Q: The target is a thiamine-binding protein domain-containing protein from Methylothermaceae.

Target sequence: MQIQVEFSIVPIGGDPHLARDIARCQQILLEHGLHVELHAMGTNIEGDWDTVMTAIRACHQALHQAGRPRLYGVLKIVSAGDGEKPFEDKVNRVQQFMVAGAD

Starting nanobody, numbered sequentially along the chain: ELQLVESGGGLVQAGGSLTVSCAASGFTIDLFPNGWSRQAPGKERELVAGINPDGSTRYADTVKGRFTISRDNAKNTLYLQMNSLKPEDTAMYYCARLMLDRRRGELGVRYWGQGTQVTVSG

Modelled complex:
Amino acid sequence: MQIQVEFSIVPIGGDPHLARDIARCQQILLEHGLHVELHAMGTNIEGDWDTVMTAIRACHQALHQAGRPRLYGVLKIVSAGDGEKPFEDKVNRVQQFMVAGAD
Amino acid sequence: ELQLVESGGGLVQAGGSLTVSCAASGFTIDLFPNGWSRQAPGKERELVAGINPDGSTRYADTVKGRFTISRDNAKNTLYLQMNSLKPEDTAMYYCARLMLDRRRGELGVRYWGQGTQVTVSG
Repeated sequence: MQIQVEFSIVPIGGDPHLARDIARCQQILLEHGLHVELHAMGTNIEGDWDTVMTAIRACHQALHQAGRPRLYGVLKIVSAGDGEKPFEDKVNRVQQFMVAGAD
Repeated sequence: ELQLVESGGGLVQAGGSLTVSCAASGFTIDLFPNGWSRQAPGKERELVAGINPDGSTRYADTVKGRFTISRDNAKNTLYLQMNSLKPEDTAMYYCARLMLDRRRGELGVRYWGQGTQVTVSG
């Protein structure tokens, strides 16, 4: 089952500088072959349900093993039945209208 | 700290069997694709076996039917059982954490171990 996810993960307590944590998670997501788009409030992910969830669990474990005892995570999930279009191209389509102007 | 430590290599006669193992630390092996690569003298490294988080496996044609990849998640350890060994299987065998190369649609290697030598005589 293909899904689209907006993923965020925030360490609670400890060092407030999250760039290393975010970079580690990005690398893990990419290593699972997922379509990944990082943004200021989190990461957009597209892929197979089991692969996405496995990669997210890997992110949590990696941050815990790196010394983050508590993590707050949010997942927003879109799932669709067979034959529905994936997440791809939504941003590109909006940008196309912006470039085209008042056509 | 991520580490992959191979063991169990050695000298074996043609037609024999050998199991190599890889102790992983710094990550949980069933959350990533893992595999075994080998490098014979004067040749390029070759991915010979892979196992995905869901337990699905794949093999290079040169070893299919003779080699079996497996893992023990409780020990965080990857195995390669090699049967019906041939002299051409002589190589340094490397444990690897894999990644999907989306551009090429191929499995790549993210991290390597130090390797364990397998030598097949006869």

A: All structures and binding outcomes here are computed predictions, and none comes from an experiment.

Q: With the starting nanobody as the working design, how does the replacement L31Y fare?

A: It is computed to be unfavorable. The binder's L31, in CDR1, rests against target R57, A58 and Q61 and makes a backbone hydrogen bond to target H32. With tyrosine there, no reliable binding pose emerges. The large ring and its hydroxyl may fit this helical surface less well than leucine does.

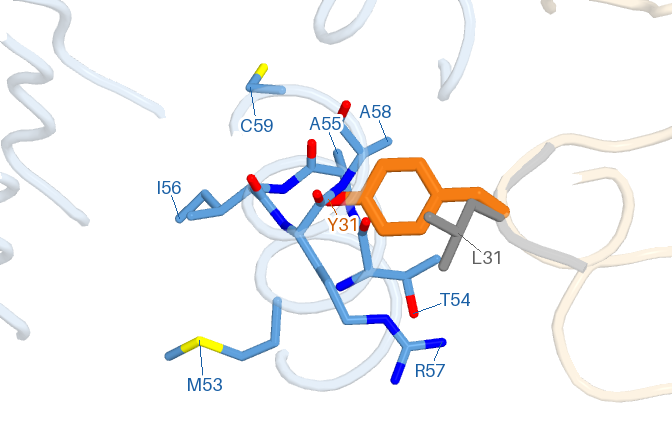
L31Y is overlaid on the earlier pose, with the old side chain gray, the new one orange, and target residues including T54, R57 and A58 blue. Dashes in these pictures mark polar contacts in a single prediction; only those that persist from model to model count as bonds in the text.

Q: What about R102Y, in CDR3?

A: This replacement is also computed to be unfavorable. The binder's R102 lies against target G33 and H35, where a loop leads into a strand, while the tyrosine variant cannot be placed with confidence. A flexible arginine may follow that surface more easily than a rigid ring.

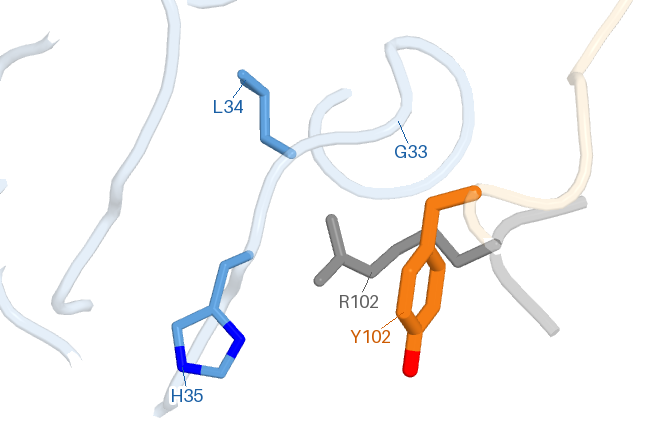
R102Y is overlaid on the earlier pose beside target G33, L34 and H35.

Q: What happens with D30Y?

A: The result is computed to be unfavorable. The binder's D30, in CDR1, only grazes target T54, and the variant's pose is uncertain. So light a contact does little to explain the outcome, though the added bulk or the lost negative charge could matter.

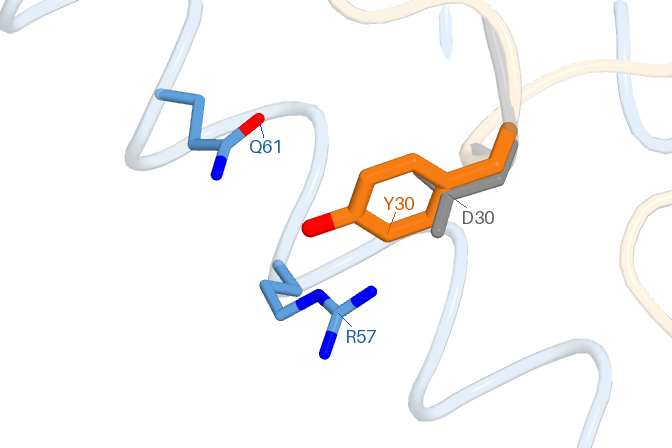
D30Y appears on the earlier pose with target R57 and Q61.

Q: And R97K?

A: Lysine is computed to be unfavorable here. The binder's R97, at the base of CDR3, forms a salt bridge with target E31, whereas the variant has no dependable pose. Both residues are positive, so the difference may lie in arginine's longer reach or its flat guanidinium group, which pairs well with a carboxylate.

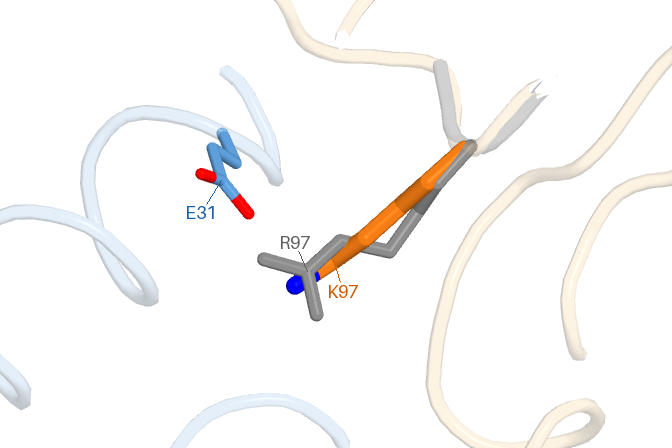
R97K is laid onto the earlier pose next to target E31.

Q: How does T28S compare?

A: It is computed to be favorable, and it enters the working design. The binder's T28, in CDR1, hydrogen-bonds to target Q61. Serine keeps that bond and adds a backbone hydrogen bond to the same residue. Shedding threonine's methyl group while keeping the hydroxyl may let the loop settle more snugly against the helix.

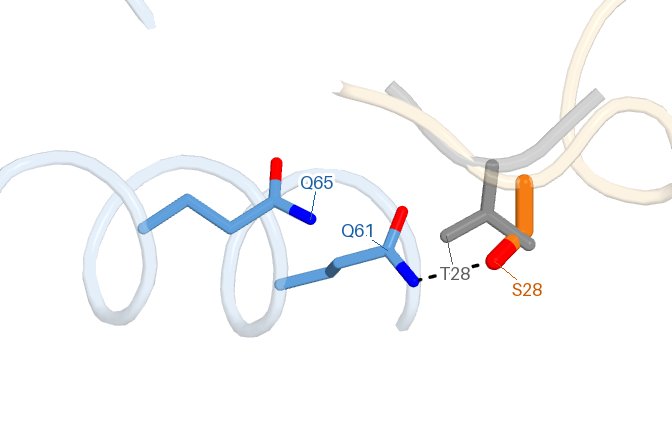
T28S is shown with target Q61 and Q65.

Q: What does V109P do?

A: Against the working design, which now has S28, it is computed to be unfavorable. The binder's V109, in CDR3, has no lasting contact with the target, and the proline variant's placement is unclear. The contacts don't explain this result, and valine stays.

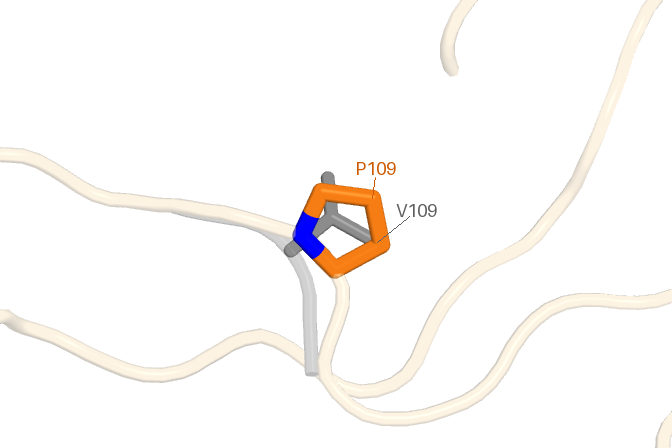
V109P is overlaid on the earlier pose, with no target residue near enough to draw.

Q: How does the trial of F32Y+M99I+R110L turn out?

A: That combination is computed to be strongly unfavorable. In the binder, F32 of CDR1 nestles against target I28, H32 and A58. The CDR3 residues M99 and R110 both lean on target E31, and R110 also forms a salt bridge with it. The variant yields no trustworthy pose. A hydroxyl added to the phenylalanine ring might be hard to accommodate, but the trial cannot single out any replacement.

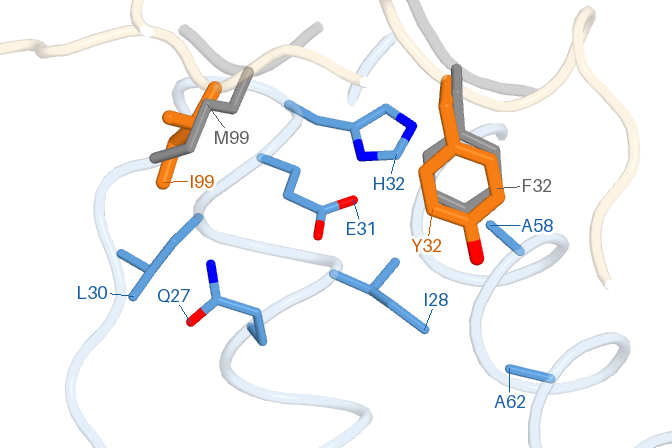
F32Y and M99I are shown among target residues including I28, E31, H32 and A58.

Q: And D30T+L31W+M99K?

A: These too are computed to be unfavorable, by a wide margin. They alter the binder's faint touch on target T54, its leucine contact with target R57, A58 and Q61, and its methionine contact with target E31. No convincing pose remains. Tryptophan may be too bulky at position 31, as tyrosine seems to be, although its effect is not isolated.

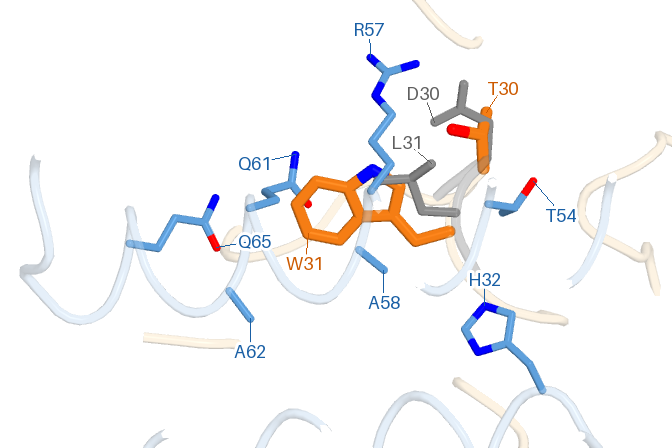
L31W and D30T are laid onto the earlier pose near target H32, T54, R57, A58 and Q61.

Q: What is the effect of G108H?

A: Histidine is computed to be favorable and joins S28 in the working design. Neither residue at this CDR3 position touches the target steadily, so direct contacts offer no explanation. Glycine allows unusual backbone freedom, and one possibility is that replacing it helps the loop hold a useful shape.

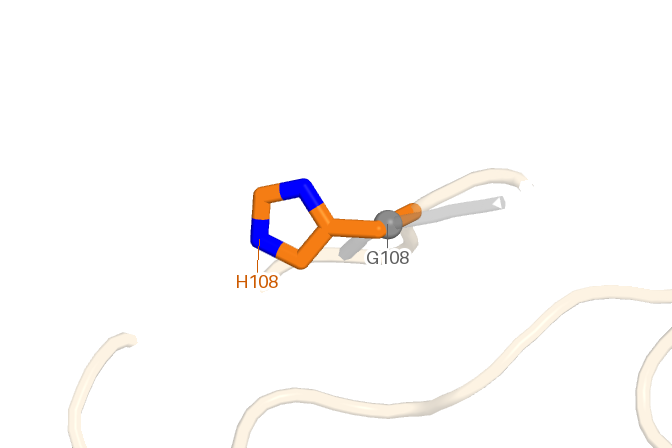
G108H is shown with no target residue close enough to include.

Q: How does R97K fare on this background?

A: It is computed to be strongly unfavorable. This time the binder's K97 is modelled in a salt bridge with target E31, just as R97 is, so the contacts don't account for the drop. Together with the earlier lysine trial, this suggests that a positive charge alone cannot stand in for arginine's shape and hydrogen bonding.

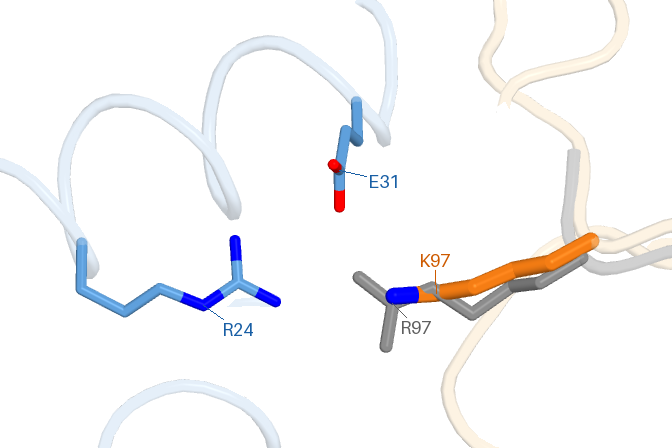
R97K is shown with target R24 and E31.

Q: What comes of L31Y+R97H+M99N?

A: The set is computed to be highly unfavorable. In the working design, L31 lies along the target helix bearing R57, A58 and Q61, while R97 and M99 engage target E31. The variant has no well-defined pose. Histidine is shorter than arginine and mostly neutral, so it probably makes a poor salt-bridge partner, and L31Y is already computed to be unfavorable alone. Each replacement's share is unknown.

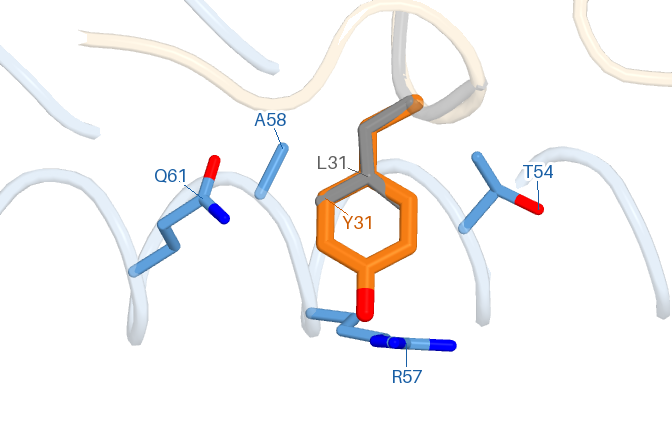
L31Y appears on the earlier pose with target T54, R57, A58 and Q61.

Q: And R102Y in the current working design?

A: Here it is computed to be very unfavorable. The binder's R102 now stretches across target L34 as well as G33 and H35, and tyrosine again leaves the pose in doubt. The same direction on both backgrounds suggests that the ring is a poor match for this stretch of the target.

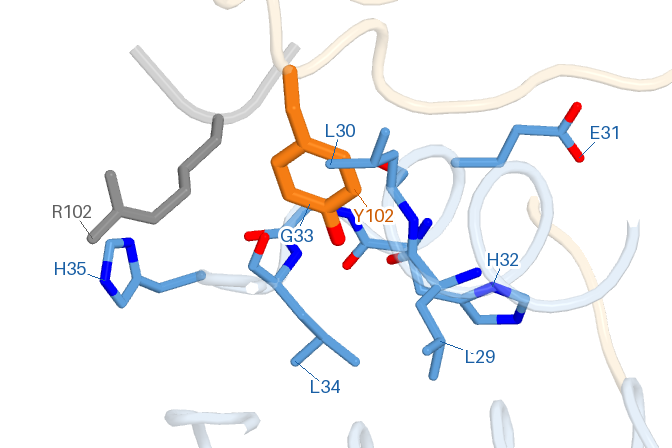
R102Y is overlaid on the earlier pose beside target residues L29 through H35.

Q: What about P53Q+R97K+M99R?

A: Together they are computed to be strongly unfavorable. The binder's P53, in CDR2, sits against target T54, while R97 pairs with target E31 and M99 rests on it. The variant cannot be reliably positioned. R97K alone gives a large drop on this background, so little can be said of the other replacements, except that the extra positive charge does not rescue this combination.

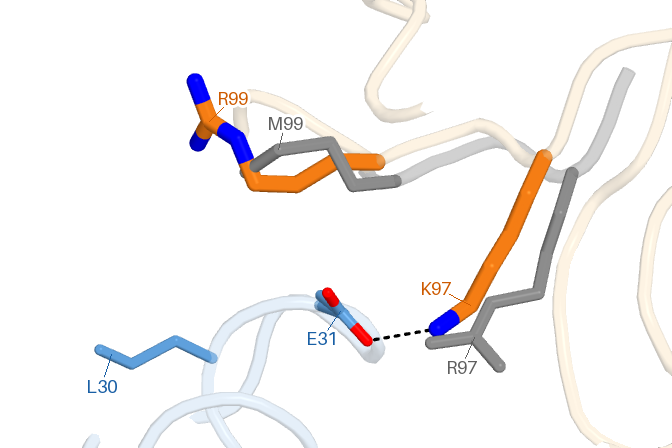
M99R and R97K are shown with target L30 and E31.

Q: How does F27I+S28T+R110I do?

A: By a large margin, it is computed to be unfavorable. In the binder's CDR1, F27 brushes target Q61 and Q65 and S28 hydrogen-bonds to target Q61, while R110 has its salt bridge to target E31. No clear pose is predicted afterward. Restoring threonine undoes an earlier gain and plausibly contributes, but the isoleucines are not tested separately.

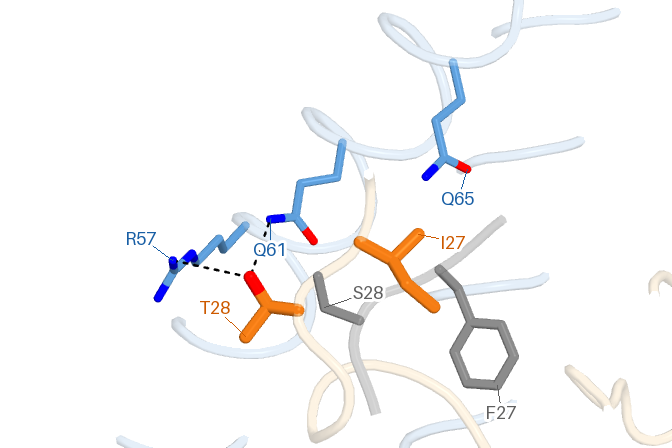
S28T and F27I are shown with target R57, Q61 and Q65.

Q: And R97N+L100Y+R110Y, all in CDR3?

A: This trial is computed to be highly unfavorable. The binder's R97 and R110 both form salt bridges with target E31. Its L100 hydrogen-bonds to that glutamate, backbone to backbone, and lies against target G33. The variant lacks a credible pose. Removing both positive partners of the glutamate is a likely cost, and tyrosine at 100 might also disturb the backbone pairing.

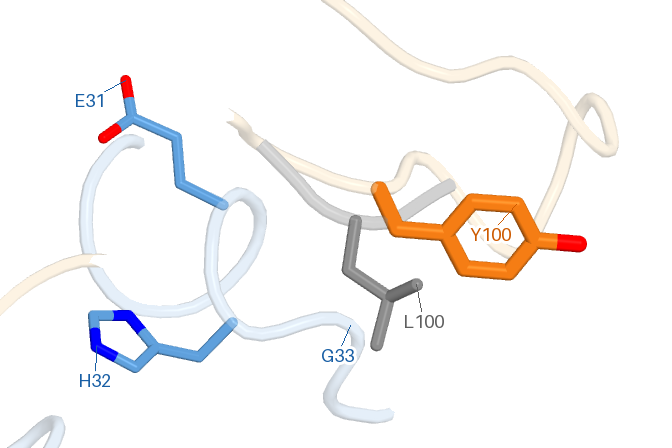
L100Y is laid onto the earlier pose by target E31, H32 and G33.

Q: What happens with R104S+V109P+R110L?

A: The combination is computed to be favorable, and all three replacements pass into the working design. Binder positions 104 and 109 have no persistent target contact before or after. L110 gives up arginine's salt bridge but still rests on target E31, and the binder's L100 gains a backbone-to-backbone hydrogen bond with target G33, which suggests a small adjustment of CDR3.

No single replacement can take the credit. V109P is computed to be unfavorable alone on an earlier background, and R110L appears in an earlier losing set, so their effects may depend on the residues around them.

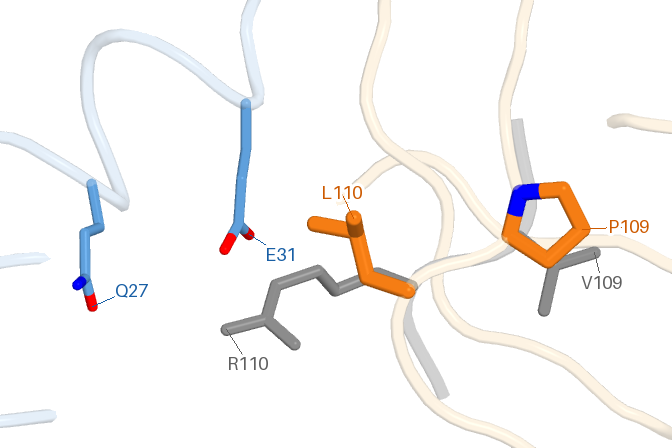
R110L and V109P are shown with target Q27 and E31.

Q: What does R102N do from there?

A: Asparagine is computed to be strongly unfavorable. Where the binder's R102 covers target G33, L34 and H35, N102 keeps no stable contact. With tyrosine also losing here, neither polarity nor bulk seems sufficient. Arginine's mix of length, flexibility and charge may be what suits the site.

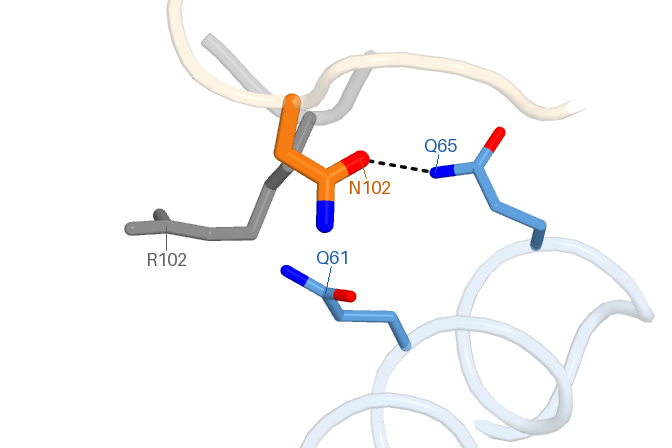
R102N is shown with the old binder laid onto the new pose, near target Q61 and Q65.

Q: How about F32M+L98K+L110D?

A: That set is computed to be very unfavorable. The binder's F32 now contacts target I28, E31, H32 and A58, while in CDR3, L98 skims target E31 and L110 rests against it. The variant's pose is unresolved. Methionine lacks the ring's broad face, and aspartate could repel the target glutamate. Either might hurt, as might the lysine, but their effects cannot be separated.

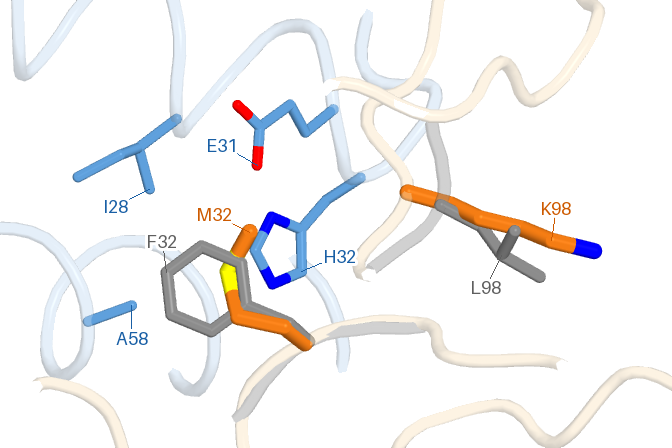
F32M and L98K are overlaid on the earlier pose with target I28, E31, H32 and A58.

Q: And D30E?

A: It is computed to be about neutral, so the working design keeps D30. The binder's aspartate only just reaches target T54, whereas the longer glutamate forms a salt bridge with target R57. The attraction may be offset by the cost of shedding water and holding flexible side chains still.

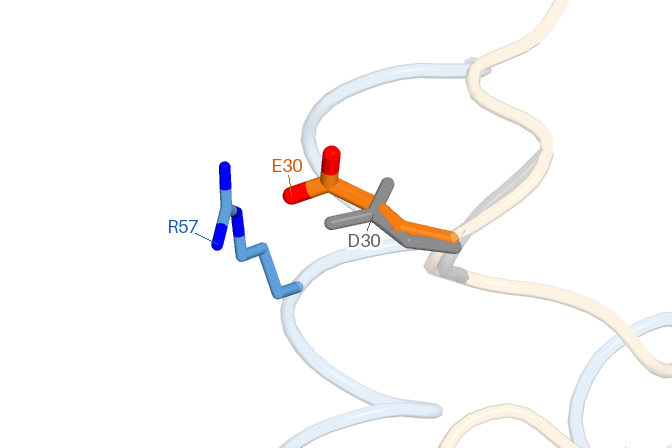
D30E is shown with target R57.

Q: Which design ranks highest overall?

A: The one carrying T28S+R104S+G108H+V109P+R110L. Relative to the start, this set is computed to be strongly favorable, and the interface is predicted with moderate confidence.

Its sequence is: ELQLVESGGGLVQAGGSLTVSCAASGFSIDLFPNGWSRQAPGKERELVAGINPDGSTRYADTVKGRFTISRDNAKNTLYLQMNSLKPEDTAMYYCARLMLDRRSGELHPLYWGQGTQVTVSG

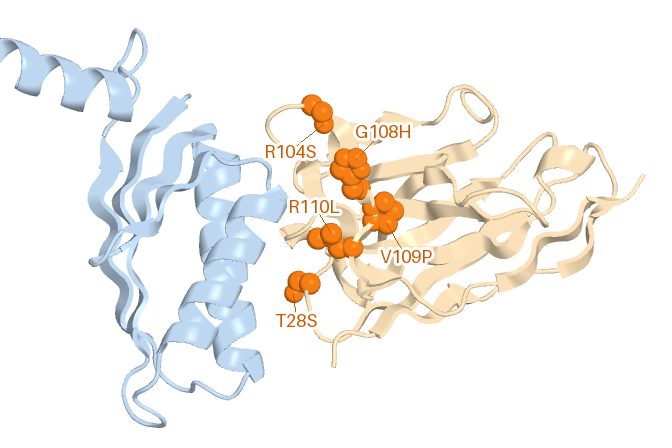
The whole final complex has the target in pale blue and the binder in pale orange, with side chains that differ from the start as orange spheres.

Q: What does this target want from a binder?

A: The predictions favor a binder that covers the target's helical surface around E31, H32, A58 and Q61 and reaches along target G33 to H35. In the binder's CDR1, they favor a small serine at 28 to hydrogen-bond with target Q61, and leucine at 31 against target R57 and A58. The best design also keeps the F32 ring against target I28, E31, H32 and A58, and P53 on target T54, though neither is varied alone.

In CDR3, they favor arginine at 97 for the salt bridge to target E31, and arginine at 102 to lie along target G33, L34 and H35. The binder's nonpolar M99 and L110 rest on target E31, and its L100 backbone pairs with target E31 and G33, although these positions are varied only in combinations. Residues without steady contacts matter too: histidine is preferred to glycine at 108, and S104, P109 and L110 are supported as a group.

The predictions argue against tyrosine at binder positions 30, 31 and 102, asparagine at 102, and even the conservative lysine at 97. They give no clear reward for an added salt bridge to target R57, and favor keeping L31, R97 and R102 in place while the loops around them are adjusted.